# Changing a minibinder against a ubiquitin-like domain

The target was a ubiquitin-like domain-containing protein from Stramenopiles. Its binding site lay where a strand runs beside a helix, forming a hydrophobic patch bordered by charged side chains.

Target sequence: MADDIPNDASNGEDKKKSEAITIRVKDQSGEETFFKVKPNTKMEKIFSAYAQRKGVPVSALRFLLDGTRISGDQTPKMLELEDQDQIDCALEQVGGNAI

The starting design, a minibinder of 82 residues: SYERRREALRRRILRRLRIIREIKAEYAVLAKKLYADVRFLKNELGVSKKKADEYNDGIFETDQNLDDIEDDLEDALERVNN

All structures and outcomes here were computed, and none came from a measurement.

In the starting model, the binder's second helix set F60 against target F35, V37, I46 and A49. Around it, aspartates formed salt bridges: binder D57 with target R53, binder D63 and D67 with target K45, and binder D68 with target K38. The binder's first helix contributed K32, Y35 and R39, all near target Q52.

A script chose the changes. Each trial was compared with the parent sequence, meaning the best design up to that point.

## Trial 1: Y35R + D67S

The predicted effect of Y35R + D67S on binding was strongly detrimental. Binder Y35 had rested against target A49, Q52 and R53, while binder D67 had paired with target K45. Arginine plausibly brought unwelcome positive charge beside target R53, and serine cannot form a salt bridge. The variant could not be placed reliably on the target, and neither change could be blamed alone.

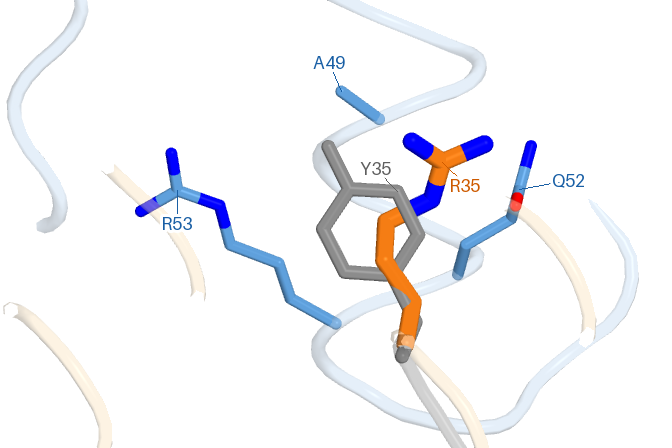
Y35R beside target A49, Q52 and R53, with the variant laid onto the earlier pose, the old side chain in gray, the new one in orange and target residues in blue. The close-ups each come from a single predicted structure, whose polar contacts are dashed; some don't hold up in repeat predictions, and the text doesn't count them.

## Trial 2: Y35Q

In the Y35Q variant, the modelled interaction with the target was weakened, and its binding position was uncertain. Glutamine adds no charge, so repulsion could not explain this loss. Both glutamine and arginine lack tyrosine's broad, rigid ring, which probably made a better cover for target A49, Q52 and R53.

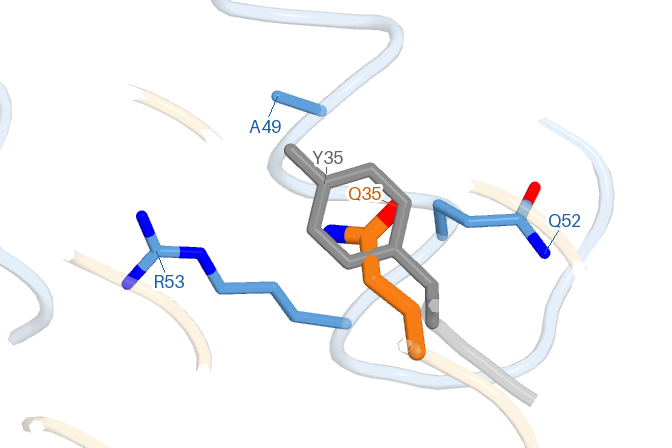
Y35Q with target A49, Q52 and R53.

## Trial 3: F60L + D67K

Grafting F60L + D67K onto the parent sequence greatly loosened its predicted grip on the target. No dependable complex emerged, but the old contacts suggested possible causes. Leucine is smaller than binder F60 and may have underfilled the hydrophobic patch. Lysine at binder position 67 turned the partner of target K45 into a like charge.

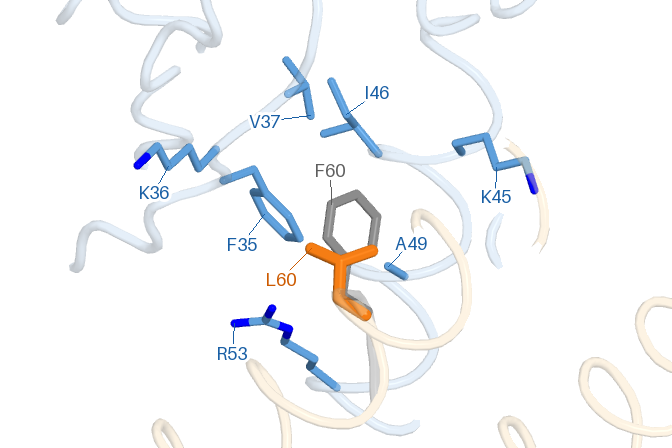
F60L laid onto the earlier pose, with target residues including F35, V37, I46 and A49.

## Trial 4: F60Y + D67Q + D75Y

The computed effect of F60Y + D67Q + D75Y on binding was severely detrimental, leaving no trustworthy pose. Tyrosine kept the ring of binder F60 but added a hydroxyl, which can be costly to bury among nonpolar groups. Glutamine removed the charge that had paired with target K45, while binder D75 had made no lasting contact. Their separate costs remained unknown.

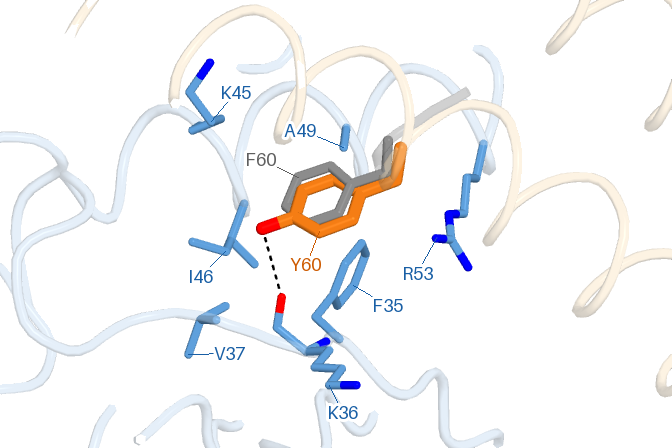
F60Y among target residues including F35, V37, I46 and A49.

## Trial 5: Y35F + R39M + F60I

In the Y35F + R39M + F60I variant, the predicted interaction was greatly weakened, and its geometry was unresolved. Binder R39 had donated a hydrogen bond to the backbone of target Q52 and leaned on target K54 and G55. Methionine cannot supply that bond. Isoleucine also replaced the flat ring of binder F60 with a branched shape, and binder Y35 lost its hydroxyl. Any of these could have contributed.

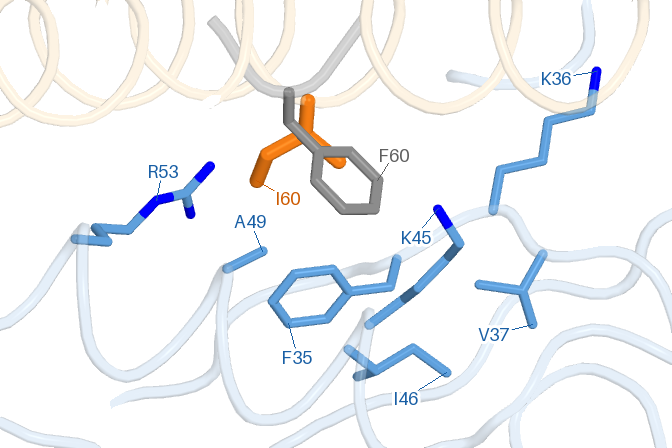
F60I facing target residues including F35, V37, I46 and A49.

## Trial 6: D68M + D75H

Adding D68M + D75H to the parent sequence loosened its modelled grip, and the variant found no convincing position. Methionine could not maintain the salt bridge from binder D68 to target K38. Since binder D75 had no consistent target partner, the lost bridge was the likelier cause, although it was not tested alone.

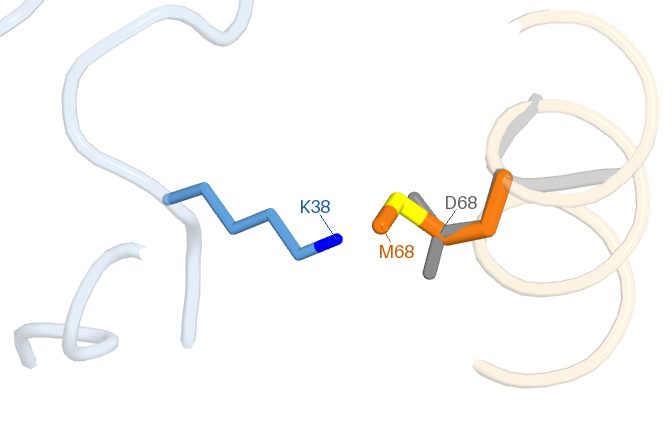
D68M laid onto the earlier pose near target K38.

## Trial 7: R39A + F60Y + D68Q

The effect of R39A + F60Y + D68Q on predicted binding was strongly detrimental. These changes removed the hydrogen bond donor for the backbone of target Q52, added a polar group to the ring on the hydrophobic patch, and neutralized the partner of target K38. Each was a plausible cost, though there was no reliable complex to inspect. The starting design was still the parent sequence.

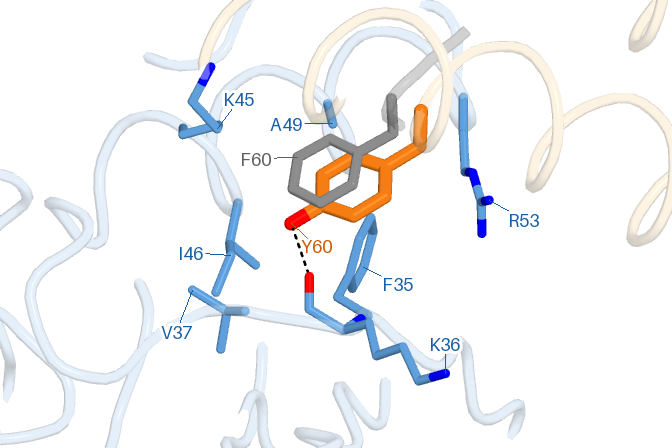
F60Y with nearby target residues including F35, V37, I46 and A49.

## Trial 8: L9R + K49R

In the L9R + K49R variant, the computed interaction was greatly strengthened. Binder K49, in the second helix, had only grazed target E31. Arginine lay against E31, formed a salt bridge with it and hydrogen-bonded to the backbone of target E32.

Lysine and arginine carry the same charge, but arginine's longer reach and flat guanidinium group can engage an acid and a backbone together. That made K49R the likelier source of the gain, as binder position 9 held no regular target contact before or after. The changes were not separated, and both entered the parent sequence.

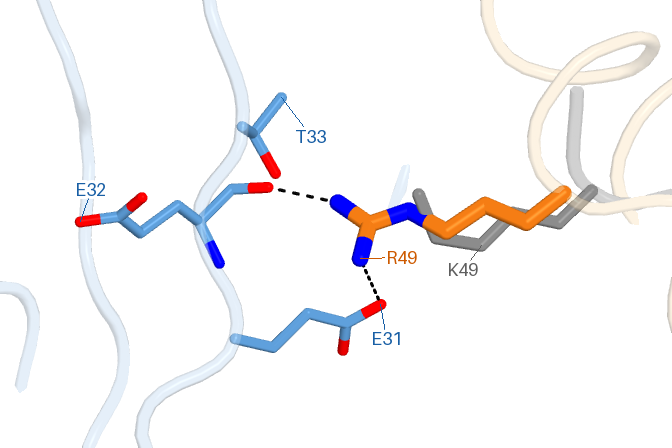
K49R beside target E31, E32 and T33.

## Trial 9: N56F

Grafting N56F onto the parent sequence improved its predicted grip. Binder position 56, in the second helix, lay against target R53 both before and after. A phenyl ring offers more surface than asparagine's small amide and can stack against arginine, so it probably made better use of the same neighbor. This change was tested alone and was carried forward.

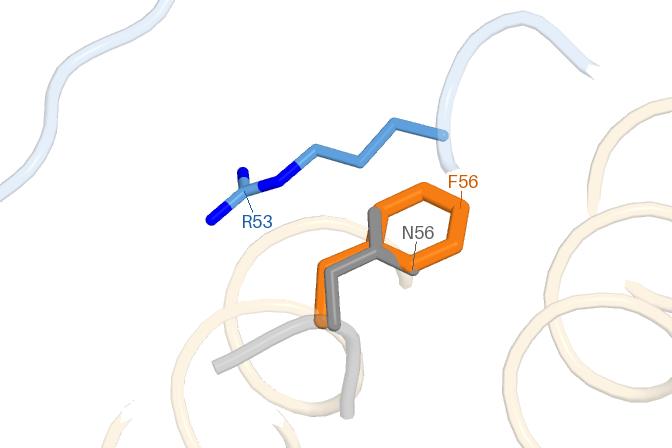
N56F against target R53.

## Trial 10: D71E

The predicted effect of D71E on binding was neutral. Binder D71 had lacked a steady partner, and the longer glutamate reached target K38 to form a salt bridge. Exposed ion pairs compete with water, and binder D68 already paired with that lysine, which may explain the lack of benefit. The change was not kept.

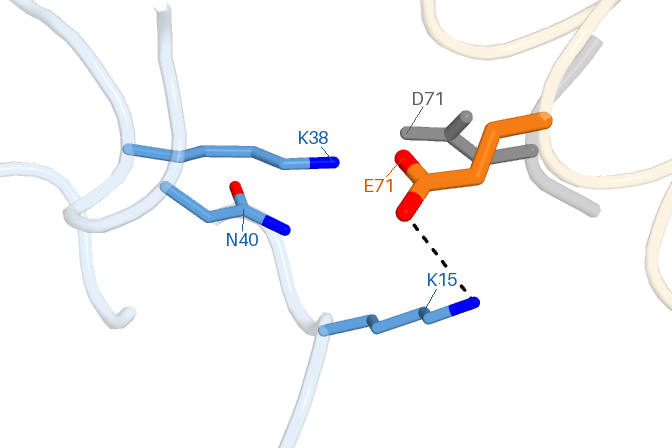
D71E with target K15, K38 and N40.

## Trial 11: V29E + K32A

In the V29E + K32A variant, the modelled interaction was preserved. Binder position 29 stayed out of regular contact. Binder K32 by now only brushed target Q52, as did the alanine, suggesting that the long side chain was dispensable. A salt bridge appeared elsewhere, between binder D53 and target R53, without a net gain. The parent sequence stayed as it was.

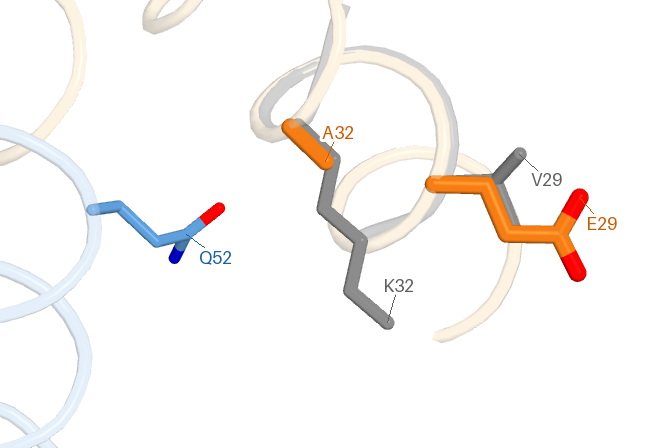
V29E + K32A, with target Q52.

## Trial 12: V29E + D71E

Placing V29E + D71E in the parent sequence left its computed grip essentially unchanged. Binder E29 again found no stable partner, and binder E71 merely skimmed target N40. Its earlier bridge to target K38 did not recur, hinting that the pairing was fragile. Neither change was retained.

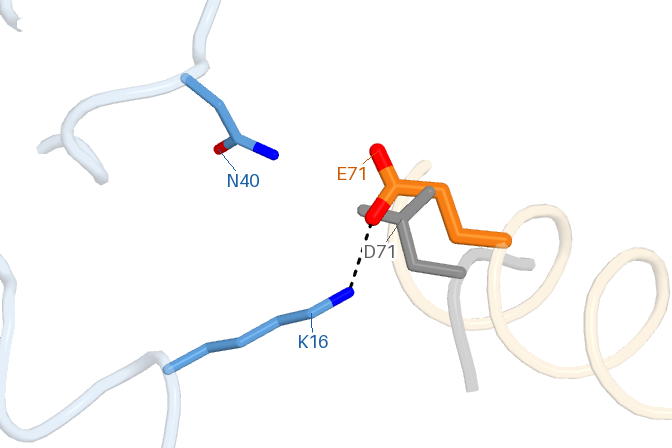
D71E with target K16 and N40.

## Trial 13: G58A + D71E

The modelled effect of G58A + D71E on binding was neutral. Alanine generally suits a helix better than glycine, but binder position 58 made no sustained target contact with either residue. Binder E71 again only grazed target N40, and both changes were set aside.

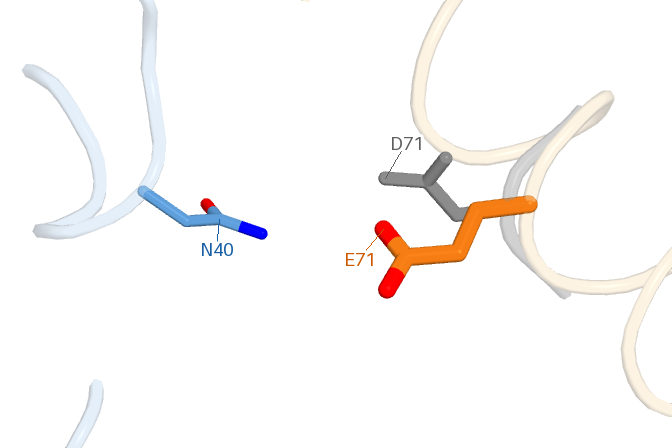
D71E near target N40.

## Trial 14: N82Q

In the N82Q variant, the predicted interaction was preserved. This swapped one amide for a longer one at the binder's C-terminal tip, where neither engaged the target. The parent sequence kept N82.

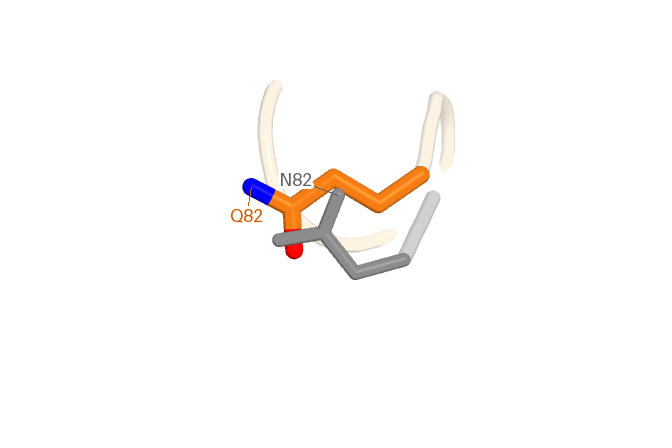
N82Q, with no target residue close enough to draw.

## Trial 15: A8E + K32A + E74L

Grafting A8E + K32A + E74L onto the parent sequence improved its modelled grip. Binder positions 8 and 74 had no persistent target contact before or after, and position 32 still only brushed target Q52. Binder D53 gained a salt bridge with target R53.

Both K32A and that bridge had also appeared in the neutral trial 11, so the contacts did not explain this improvement. All three changes were carried forward, with none singled out for credit.

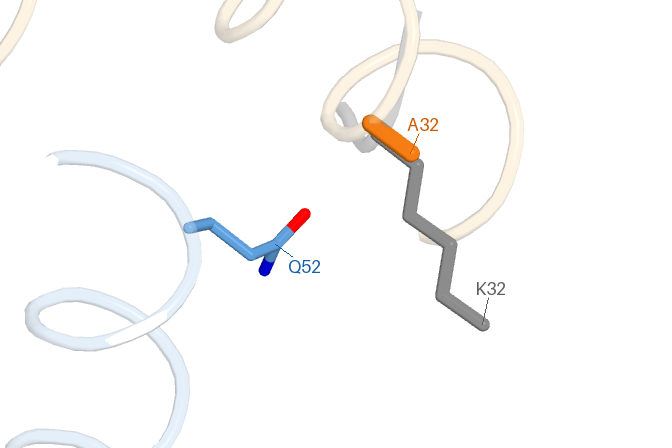
K32A beside target Q52.

## Trial 16: F40Y

The computed effect of F40Y on binding was neutral. Although next to R39 in the binder's first helix, position 40 made no consistent target contact with either ring. The added hydroxyl apparently had nothing to offer the interface, and the change was dropped.

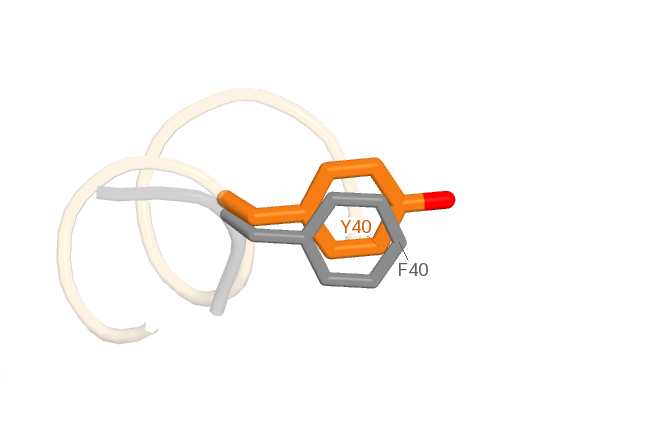
F40Y, with no target residue within drawing distance.

## Trial 17: F56K + D63V + D68W

In the F56K + D63V + D68W variant, the predicted interaction was greatly weakened, with no credible bound arrangement. Lysine replaced the ring against target R53 with a like charge, while valine and tryptophan removed acidic partners of target K45 and K38. Together they probably spoiled the charge match with this basic surface. None was kept.

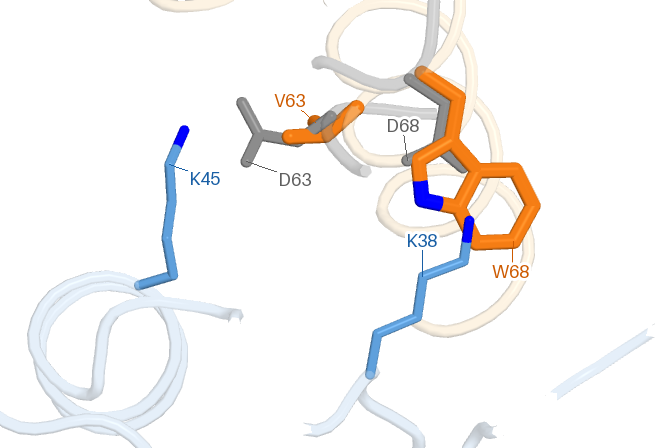
D63V + D68W laid onto the earlier pose, with target K38 and K45.

## The resulting design

The best design overall came from trial 15 and carried A8E + L9R + K32A + K49R + N56F + E74L. It was predicted to bind far better than the start, with a confidently modelled interface.

Final sequence: SYERRREERRRRILRRLRIIREIKAEYAVLAAKLYADVRFLKNELGVSRKKADEYFDGIFETDQNLDDIEDDLLDALERVNN

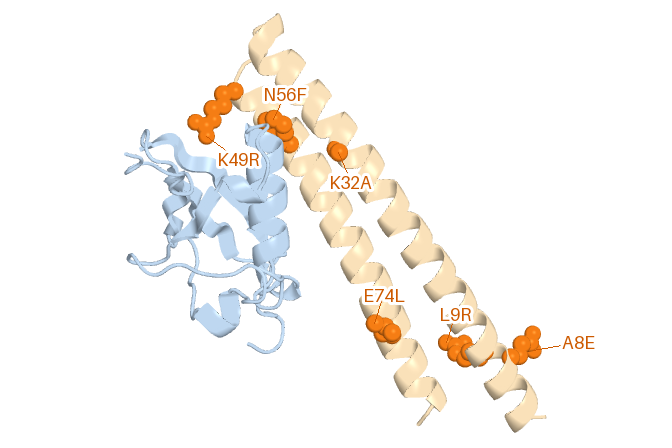
The whole final complex, with the target in pale blue, the binder in pale orange and side chains that differ from the start as orange spheres.

## What this target wants from a binder

The predictions favored aromatic packing surrounded by matched charges. Phenylalanine at binder position 60 covered target F35, V37, K45 and A49 in the final model. Tyrosine at binder position 35 lay along the target helix, and phenylalanine at 56 met target R53. Single changes supported both of these last preferences.

Around the rings, the models favored aspartates at binder positions 53 and 57 for target R53, at 63 and 67 for target K45, and at 68 for target K38. Arginines suited the edges, where binder R39 reached the backbone of target Q52 and binder R49 engaged target E31 and the backbone of E32.

The predictions argued against trading the rings for polar or aliphatic side chains, adding a hydroxyl at binder position 60, replacing binder R39, removing the paired acids or placing positive charge opposite the target's basic residues. Most of those warnings came from combined changes. An extra salt bridge did not by itself ensure better predicted binding.